The starting design is a nanobody that sits against a helix of its target, hydrogenase maturation protease. All three binding loops (CDRs) meet this helix, while the framework touches the target's tail.

Target sequence: MSGDAHGRVLVAGIGNIFLGDDAFGVEVVRRIDPAALPARADVADYGIRGVHLAYELLDRRHDTLIMVDAMPLDGPPGTLAVLEAEPGGGTGPPCLDGHGMHPQAVLHLLHTLGGDVERVLIVGCRPAAVTERMGLSEPVAAAVDEAVRLVTELVHEVLSDRGAEYASA

Starting nanobody: EVQLVESGGGLVKPGGSLRLSCAASGFTLSYSAMAWFRQAPGKEREFVSKISVLGRTYYADSVKGRFTISRDNAKNSLYLQMNSLRAEDTAVYYCARYDYVGDDVYLIWGQGTLVTVSS

Predicted complex (target, then binder):
């Protein structure tokens, strides 16, 4: 199987660090040690710079996009969810207002530029507060380590050739 | 502390069924890829089934169509429904959680539960 079929994955942290829990995605990617990810995974903080993210994807260096973002979800603040979005944009879960680029907007821009990505996943966290403050609320802050684990698991899943993996203990 | 506790093993006749359970503590089970492995006497531990974070399921060829992996997020538990059991299914069955570091894959194991398929 060539590298194109199991190419590269991009983990993109999204959000405004000055708006409380809207910083969730940025905080998660900042905590990921790149050496703890497979060699074919890239991780980066895009903040609110969705145009930069769209152009990164336009080069087709990444088959899969994993966006990490605060989003409206059922459940208490700090609840994590994994959602799969349509690569062409236009459908998907509601996104928080105000940070300029959310999953659908990035995908719509990419499509408008003539690009695509084969697979889009979103790791979302239910915010407690999106206010003009730096720092995560307690429940969202408590979810960051679990989110790092979840993102790491998803990276391995999308890069797996066969889906069955064996390792010595 | 991460712990995995298997239960549900026992003695069953060929053609019978068992349901194995794995109760997880110290982590949220649905945020991890989880698996069942088994080890027959005198043999190496072998893969049986996996459920990924996204809920995709995978099976060894020897158990496809007979075994079903599932999870219950509310109970933080992993299950293996084993139907049409055969003598060659006799083994200690282990629940496992995948851990990843770089390109390497490691497993955190439970203690195991014995399944004996015998006439």
């Amino acid at each position: 199987m060539s590298g194109d079929a199991h190419g590269r994955v991009l983990v993109a942290g999204i959000g405004n660090i000055f708006l409380g829990d809207d910083a969730f995605g940025v905080e998660v990617v900042r905590r990921i040690d790149p050496a703890a990810l497979p060699a074919r995974a890239d991780v980066a903080d895009y903040g609110i710079r969705g145009v930069h993210l769209a152009y990164e994807l336009l080069d087709r260096r990444h088959d899969t996009l994993i966006m990490v973002d605060a989003m409206p979800l059922d459940g208490p603040p700090g609840t994590l969810a994994v959602l799969e979005a349509e690569p062409g944009g236009g459908t998907g879960p509601p996104c928080l207002d105000g940070h300029g680029m959310h999953p659908q907007a990035v995908l719509h821009l990419l499509h408008t530029l003539g690009g695509d990505v084969e697979r889009v996943l979103i790791v979302g966290c239910r915010p407690a507060a999106v206010t003009e403050r730096m720092g995560l609320s307690e429940p969202v802050a408590a979810a960051v380590d679990e989110a790092v684990r979840l993102v790491t698991e998803l990276v391995h899943e999308v890069l797996s050739d066969r889906g069955a993996e064996y390792a010595s203990a | 502390e991460v712990q995995l506790v298997e239960s549900g093993g026992g003695l069953v006749k060929p053609g019978g069924s068992l349901r194995l359970s794995c109760a997880a503590s110290g982590f949220t089970l649905s945020y991890s890829a989880m698996a069942w492995f088994r080890q027959a006497p005198g043999k190496e531990r072998e893969f049986v089934s996996k459920i990924s974070v996204l809920g995709r399921t995978y099976y060894a060829d020897s158990v496809k169509g007979r075994f079903t992996i599932s999870r219950d997020n509310a109970k933080n538990s992993l299950y293996l429904q084993m139907n049409s059991l055969r003598a060659e299914d006799t083994a200690v069955y282990y629940c496992a959680r995948y851990d990843y570091v770089g390109d390497d894959v490691y497993l955190i194991w439970g203690q195991g539960t014995l399944v004996t398929v015998s006439s």

Numbering is sequential along each chain, with no antibody scheme applied. All structures and binding effects here are computed predictions, not experimental findings.

The first candidate changes binder tyrosine 31 to arginine and glycine 102 to alanine. Tyr31 rests on target Leu80, Glu146 and Leu150, and Gly102's backbone hydrogen-bonds to target Ala36 and His156. Does it outperform the starting design?

Prediction: No, it falls far short, with no reliable pose, so the start remains the working design. Charge may suit the leucine patch poorly, or alanine may crowd a close backbone contact.

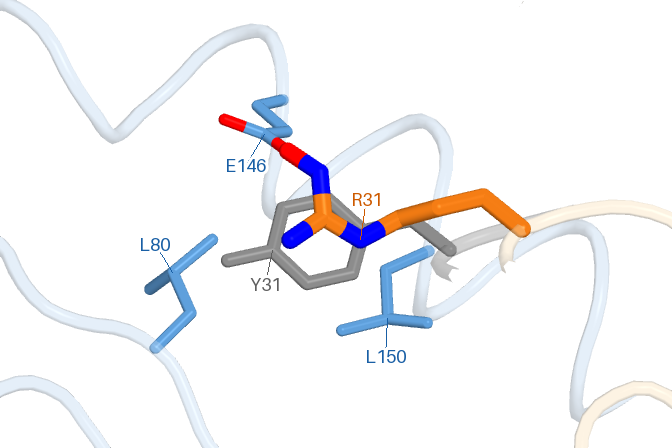
Tyrosine 31 to arginine near target Leu80, Glu146 and Leu150, with the old side chain gray, the new orange and target residues blue. Throughout, dashed lines are the polar contacts of just the one model drawn; a bond that most other predictions lack is treated as absent in the text.

Binder Ser52 hydrogen-bonds to target Glu157, while binder Asp103 grazes target Pro38 and Ala39. Could changing serine 52 to asparagine and aspartate 103 to leucine weaken the interaction?

Prediction: Yes, it likely does, and the pose becomes uncertain. Asparagine may be too long to reproduce serine's bond, though either replacement could be responsible.

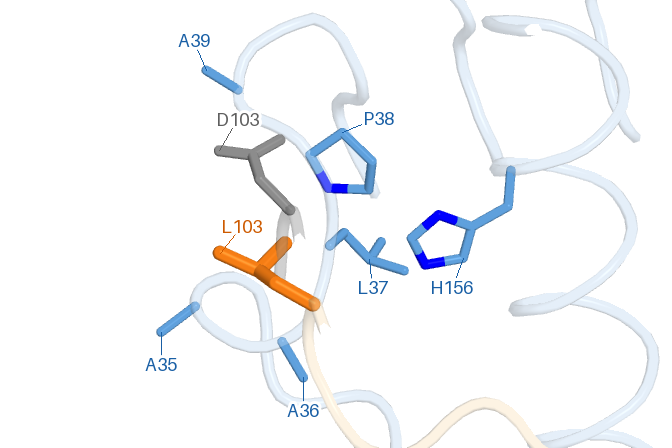
Aspartate 103 to leucine near target Pro38 and Ala39.

Binder Lys50 forms a salt bridge with target Glu165, and binder Leu54 nestles against target Val82, Leu121, Leu154 and Glu157. Would lysine 50 to threonine with leucine 54 to lysine be worth keeping?

Prediction: No, expected binding declines sharply, and no dependable pose emerges. The pair probably sacrifices a salt bridge while pushing charge into a greasy patch.

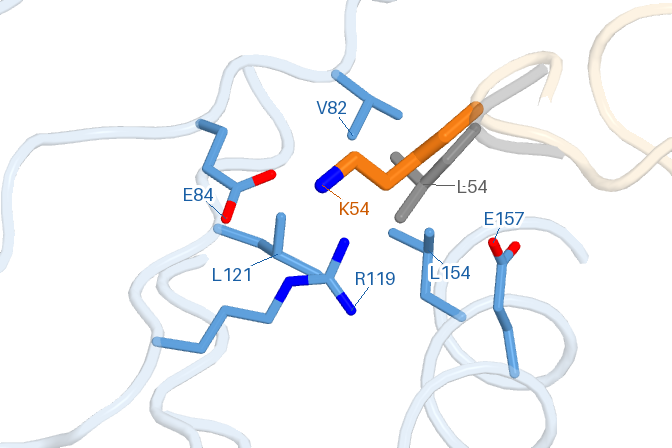
Leucine 54 to lysine, overlaid on the earlier pose, near target Val82, Leu121 and Leu154.

Binder Gly102 bonds to the target through its backbone, whereas binder Tyr106 makes no lasting contact. Is binding increased, decreased or unchanged by glycine 102 to asparagine and tyrosine 106 to isoleucine?

Prediction: Greatly decreased, with no trustworthy modelled pose. One possibility is that position 102 has little room for a side chain.

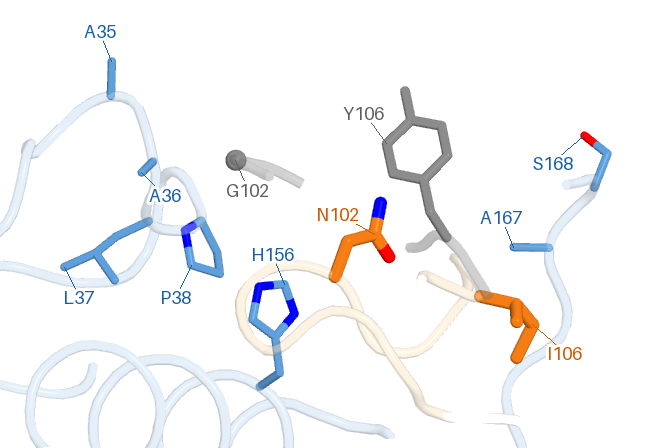
Glycine 102 to asparagine and tyrosine 106 to isoleucine, overlaid on the earlier pose, with target Ala36, His156 and Ala167.

Binder Ser32 hydrogen-bonds to target Arg149, and binder Lys50 pairs with target Glu165. Does a candidate with serine 32 to glutamate and lysine 50 to asparagine outperform the working design?

Prediction: No, it underperforms badly and cannot be placed with confidence. Asparagine lacks lysine's charge, and glutamate may be repelled by the largely acidic helix around target Arg149.

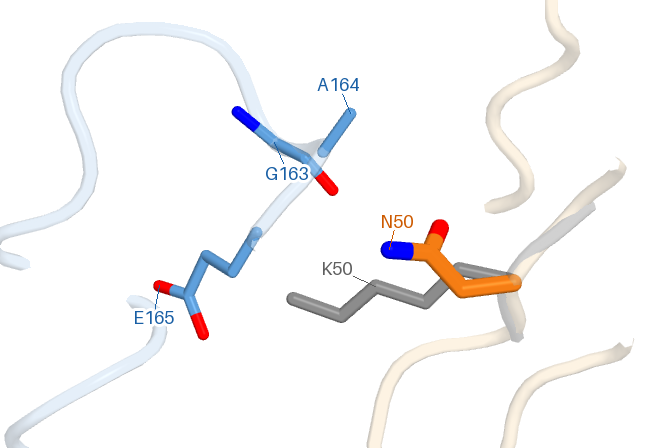
Lysine 50 to asparagine, overlaid on the earlier pose, near target Glu165.

Could serine 52 to aspartate and aspartate 103 to glycine weaken the interaction? The serine bonds to target Glu157, and the original aspartate skims target Pro38 and Ala39.

Prediction: Yes, it likely weakens greatly, leaving the pose unresolved. A negative charge facing target Glu157 plausibly turns a hydrogen bond into repulsion.

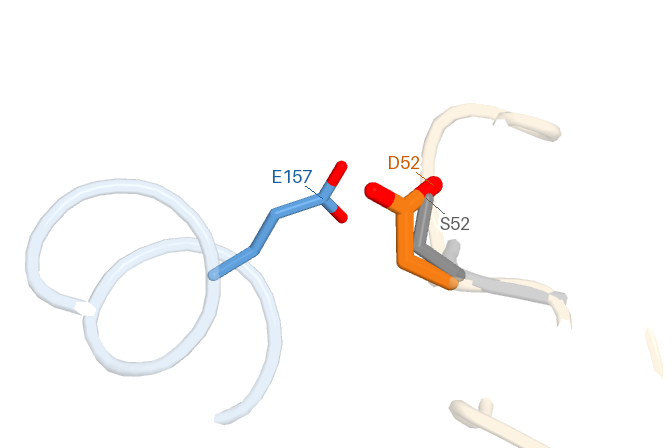
Serine 52 to aspartate, overlaid on the earlier pose, beside target Glu157.

Binder Tyr100 lies against target Glu153 and His156, while binder Leu107 brushes target Ala167 and Ala169. Would tyrosine 100 to threonine with leucine 107 to threonine be worth adopting?

Prediction: No, computed binding declines and the placement is doubtful. Threonine may be too small to cover the helix as the ring does.

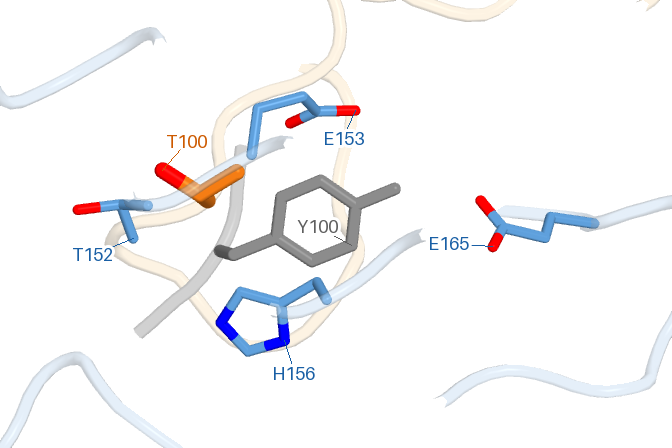
Tyrosine 100 to threonine near target Glu153 and His156.

Binder Tyr31 covers target Leu80, Glu146 and Leu150, and binder Tyr58 only just reaches the target. How would you classify the effect of tyrosine 31 to methionine and tyrosine 58 to glutamine?

Prediction: Essentially unchanged, so the working design stays. Met31 keeps both leucine contacts and adds a backbone bond to target Arg149, but Gln58 has no steady partner and two framework contacts with the tail disappear. Gains and losses may cancel.

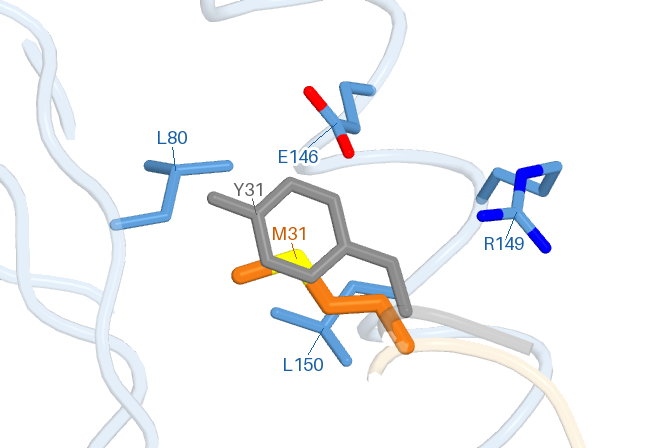
Tyrosine 31 to methionine near target Leu80, Arg149 and Leu150.

Does a candidate with tyrosine 31 to leucine and aspartate 103 to glycine outperform the working design? It replaces the same ring on the leucine patch and the acid grazing target Pro38 and Ala39.

Prediction: Yes, it outperforms and becomes the working design. Leu31 contacts target Leu80, Ala81 and Leu150, and its backbone bonds to target Arg149. Gly103 hardly touches the target, while binder Arg97 gains a salt bridge to target Glu146. A compact hydrophobic side chain may fit the patch better, though neither replacement is tested alone.

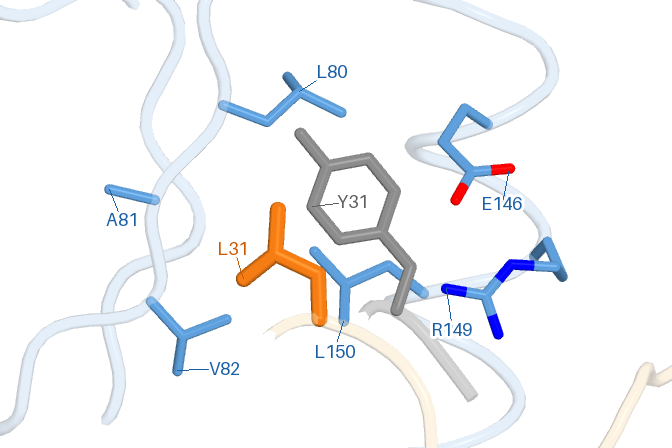
Tyrosine 31 to leucine near target Leu80, Ala81 and Leu150.

Binder Arg97 now pairs with target Glu146 but lies against the like-charged target Arg149, and binder Gly103 skims target Ala36. Could arginine 97 to tyrosine and glycine 103 to leucine weaken the interaction?

Prediction: Yes, it likely does. Leu103 settles against target Ala36, Leu37 and Pro38, but Tyr97 finds no stable partner. The added packing apparently fails to make up for arginine's lost contacts.

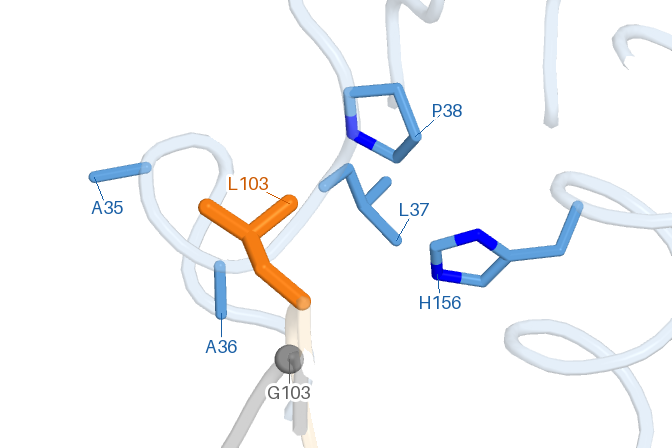
Glycine 103 to leucine near target Ala36, Leu37 and Pro38.

Binder Val101 has no consistent contact, and binder Gly103 only a faint one with target Ala36. Would valine 101 to tyrosine with glycine 103 to glutamate be worth keeping?

Prediction: Yes, modelled binding improves, and both carry forward. Tyr101 covers target Ala35 and Ala36, while Glu103 leans on target Pro38 and hydrogen-bonds to the backbone of target Ala39. Together they seem to grip this loop well enough to offset losing binder Arg97's salt bridge.

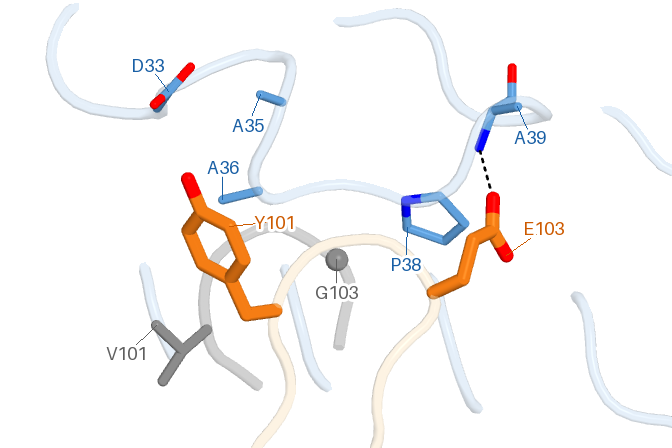
Valine 101 to tyrosine and glycine 103 to glutamate near target Ala35, Ala36, Pro38 and Ala39, with the old binder overlaid on the new pose.

Binder Phe27 grazes target Glu146. Binder Val53 sits among target Leu150, Glu153 and Leu154, its backbone bonded to target Glu157. Is binding increased, decreased or unchanged by phenylalanine 27 to tyrosine and valine 53 to arginine?

Prediction: Sharply decreased, without a credible computed pose. Long, charged arginine probably cannot fit valine's snug, partly hydrophobic site.

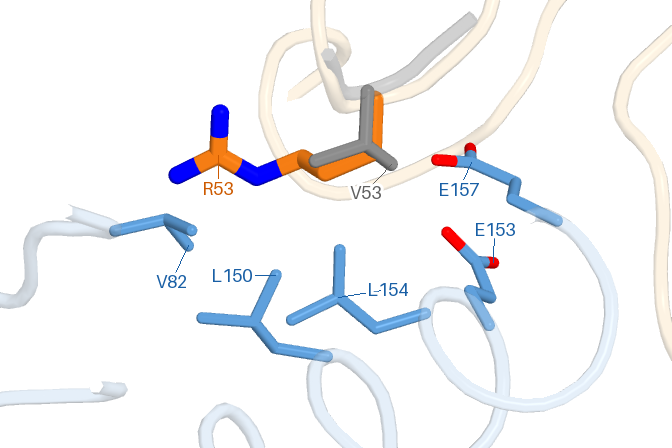
Valine 53 to arginine near target Leu150, Glu153 and Leu154.

Binder Val105 and Leu107 touch the target's tail at Tyr166 and Ala169, respectively. Does a candidate with valine 105 to alanine and leucine 107 to phenylalanine outperform the working design?

Prediction: Yes, it does, and both replacements are kept. Ala105 merely brushes target Ser168, while Phe107 rests on target Ala167. A smaller side chain paired with a broad ring may accommodate the tail better, though the contacts alone do not explain the gain.

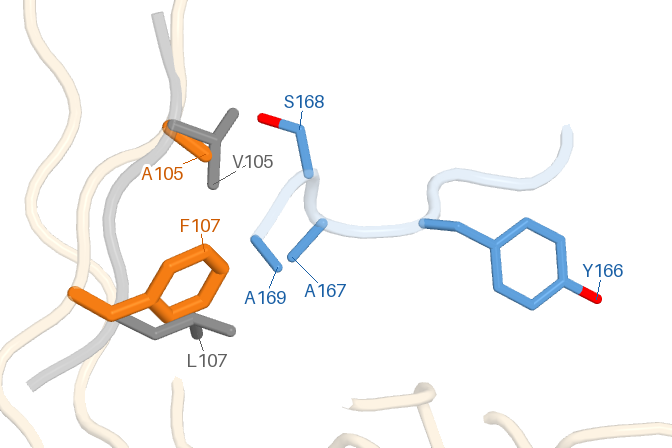
Valine 105 to alanine and leucine 107 to phenylalanine beside target Tyr166 through Ala169.

Binder Thr28 hydrogen-bonds to target Glu146. Binder Tyr101 covers target Ala35 and Ala36 and now also bonds to target Asp33. Could threonine 28 to tyrosine and tyrosine 101 to asparagine weaken the interaction?

Prediction: Yes, it likely weakens severely. Both new residues make only glancing contact, and the hydrogen bonds at both positions vanish, probably loosening two anchors at once.

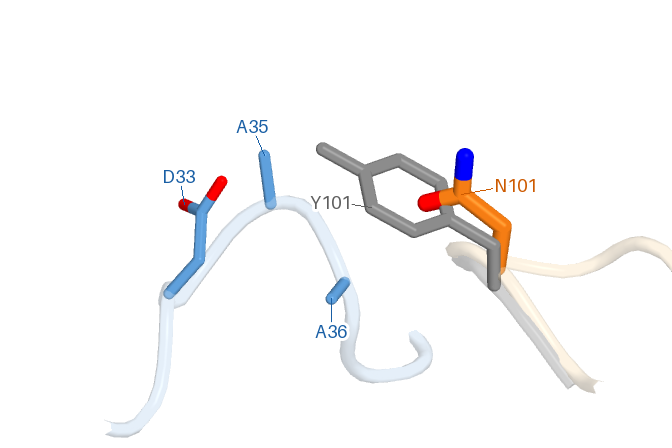
Tyrosine 101 to asparagine near target Asp33, Ala35 and Ala36.

Binder Leu31 meets target Leu80 and Leu150, and binder Phe107 meets target Ala167. Would leucine 31 to tryptophan with phenylalanine 107 to alanine be worth adopting?

Prediction: No, expected binding declines steeply. Trp31 additionally reaches target Ala81 and Val82, but binder Ala107 and Phe47 lose hold of the tail. Touching more residues need not mean fitting better, and releasing the tail may be costly.

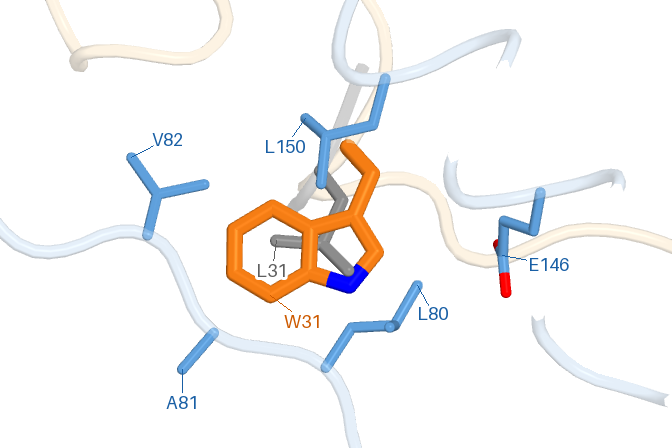
Leucine 31 to tryptophan near target Leu80, Val82 and Leu150.

Binder Tyr59 skims target Tyr166, and binder Tyr100 lies on target Glu153 and His156. How would you classify the effect of tyrosine 59 to histidine and tyrosine 100 to leucine?

Prediction: Computed binding decreases. Leu100 keeps both partners, but the pose shifts, His59 disengages, and binder Phe47 and Glu103 lose contacts. The original rings may help orient the wider interface.

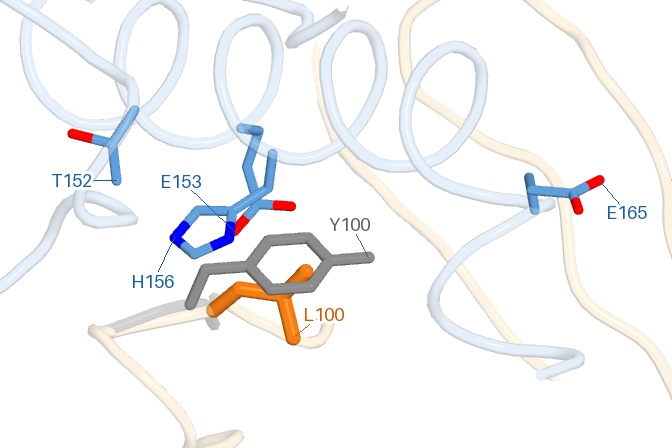
Tyrosine 100 to leucine near target Glu153 and His156.

Binder Tyr101 and Gly102 together hold target Asp33, Ala35, Ala36 and His156. Does a candidate with tyrosine 101 to leucine and glycine 102 to glutamine outperform the working design?

Prediction: No, it underperforms by a wide margin. The pose shifts, Leu101 moves to target Arg149 and Thr152, and Gln102 loses steady contact. Every replacement of this glycine accompanies a large predicted loss, suggesting that side chains obstruct its backbone bonds, although none is tested alone.

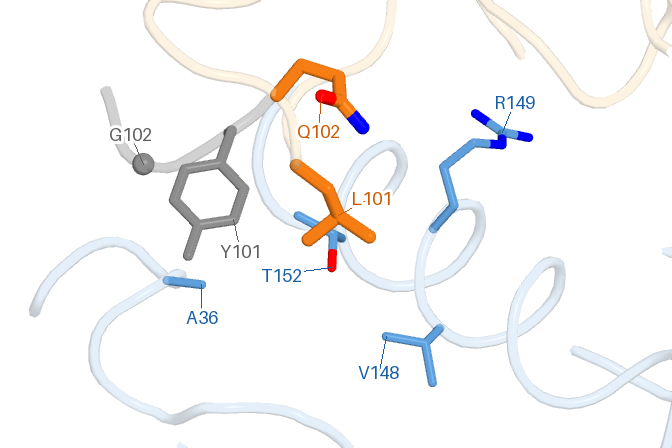
Tyrosine 101 to leucine and glycine 102 to glutamine near target Ala36, Arg149 and Thr152, with the old binder overlaid on the new pose.

The best design overall carries tyrosine 31 to leucine, valine 101 to tyrosine, aspartate 103 to glutamate (by way of glycine), valine 105 to alanine and leucine 107 to phenylalanine. It is predicted to bind far better than the start, with a confidently modelled interface.

Final nanobody: EVQLVESGGGLVKPGGSLRLSCAASGFTLSLSAMAWFRQAPGKEREFVSKISVLGRTYYADSVKGRFTISRDNAKNSLYLQMNSLRAEDTAVYYCARYDYYGEDAYFIWGQGTLVTVSS

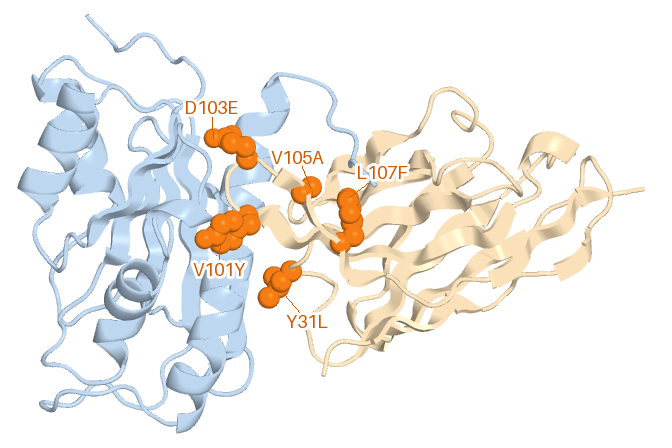
The final complex, with the target pale blue, the binder pale orange and side chains that differ from the start as orange spheres.

Against this target, the predictions favor compact hydrophobic side chains at binder positions 31, 53 and 54, covering target Leu80, Leu150 and Leu154. Small hydroxyl-bearing residues at 28, 32 and 52 supply hydrogen bonds along the helix, with Tyr100 lying against it, while binder Lys50 and Arg56 pair with target Glu165 and Asp161. Binder Tyr101, Gly102 and Glu103 hold the target stretch from Asp33 to Ala39, and phenylalanines at binder positions 47 and 107 support the tail.

Because replacements come in pairs, the individual lessons remain inferences. The predictions argue against positive charge on the hydrophobic patches, acids at binder positions 32 and 52, any side chain at 102, and trading the rings at 100, 101 or 107 for smaller groups.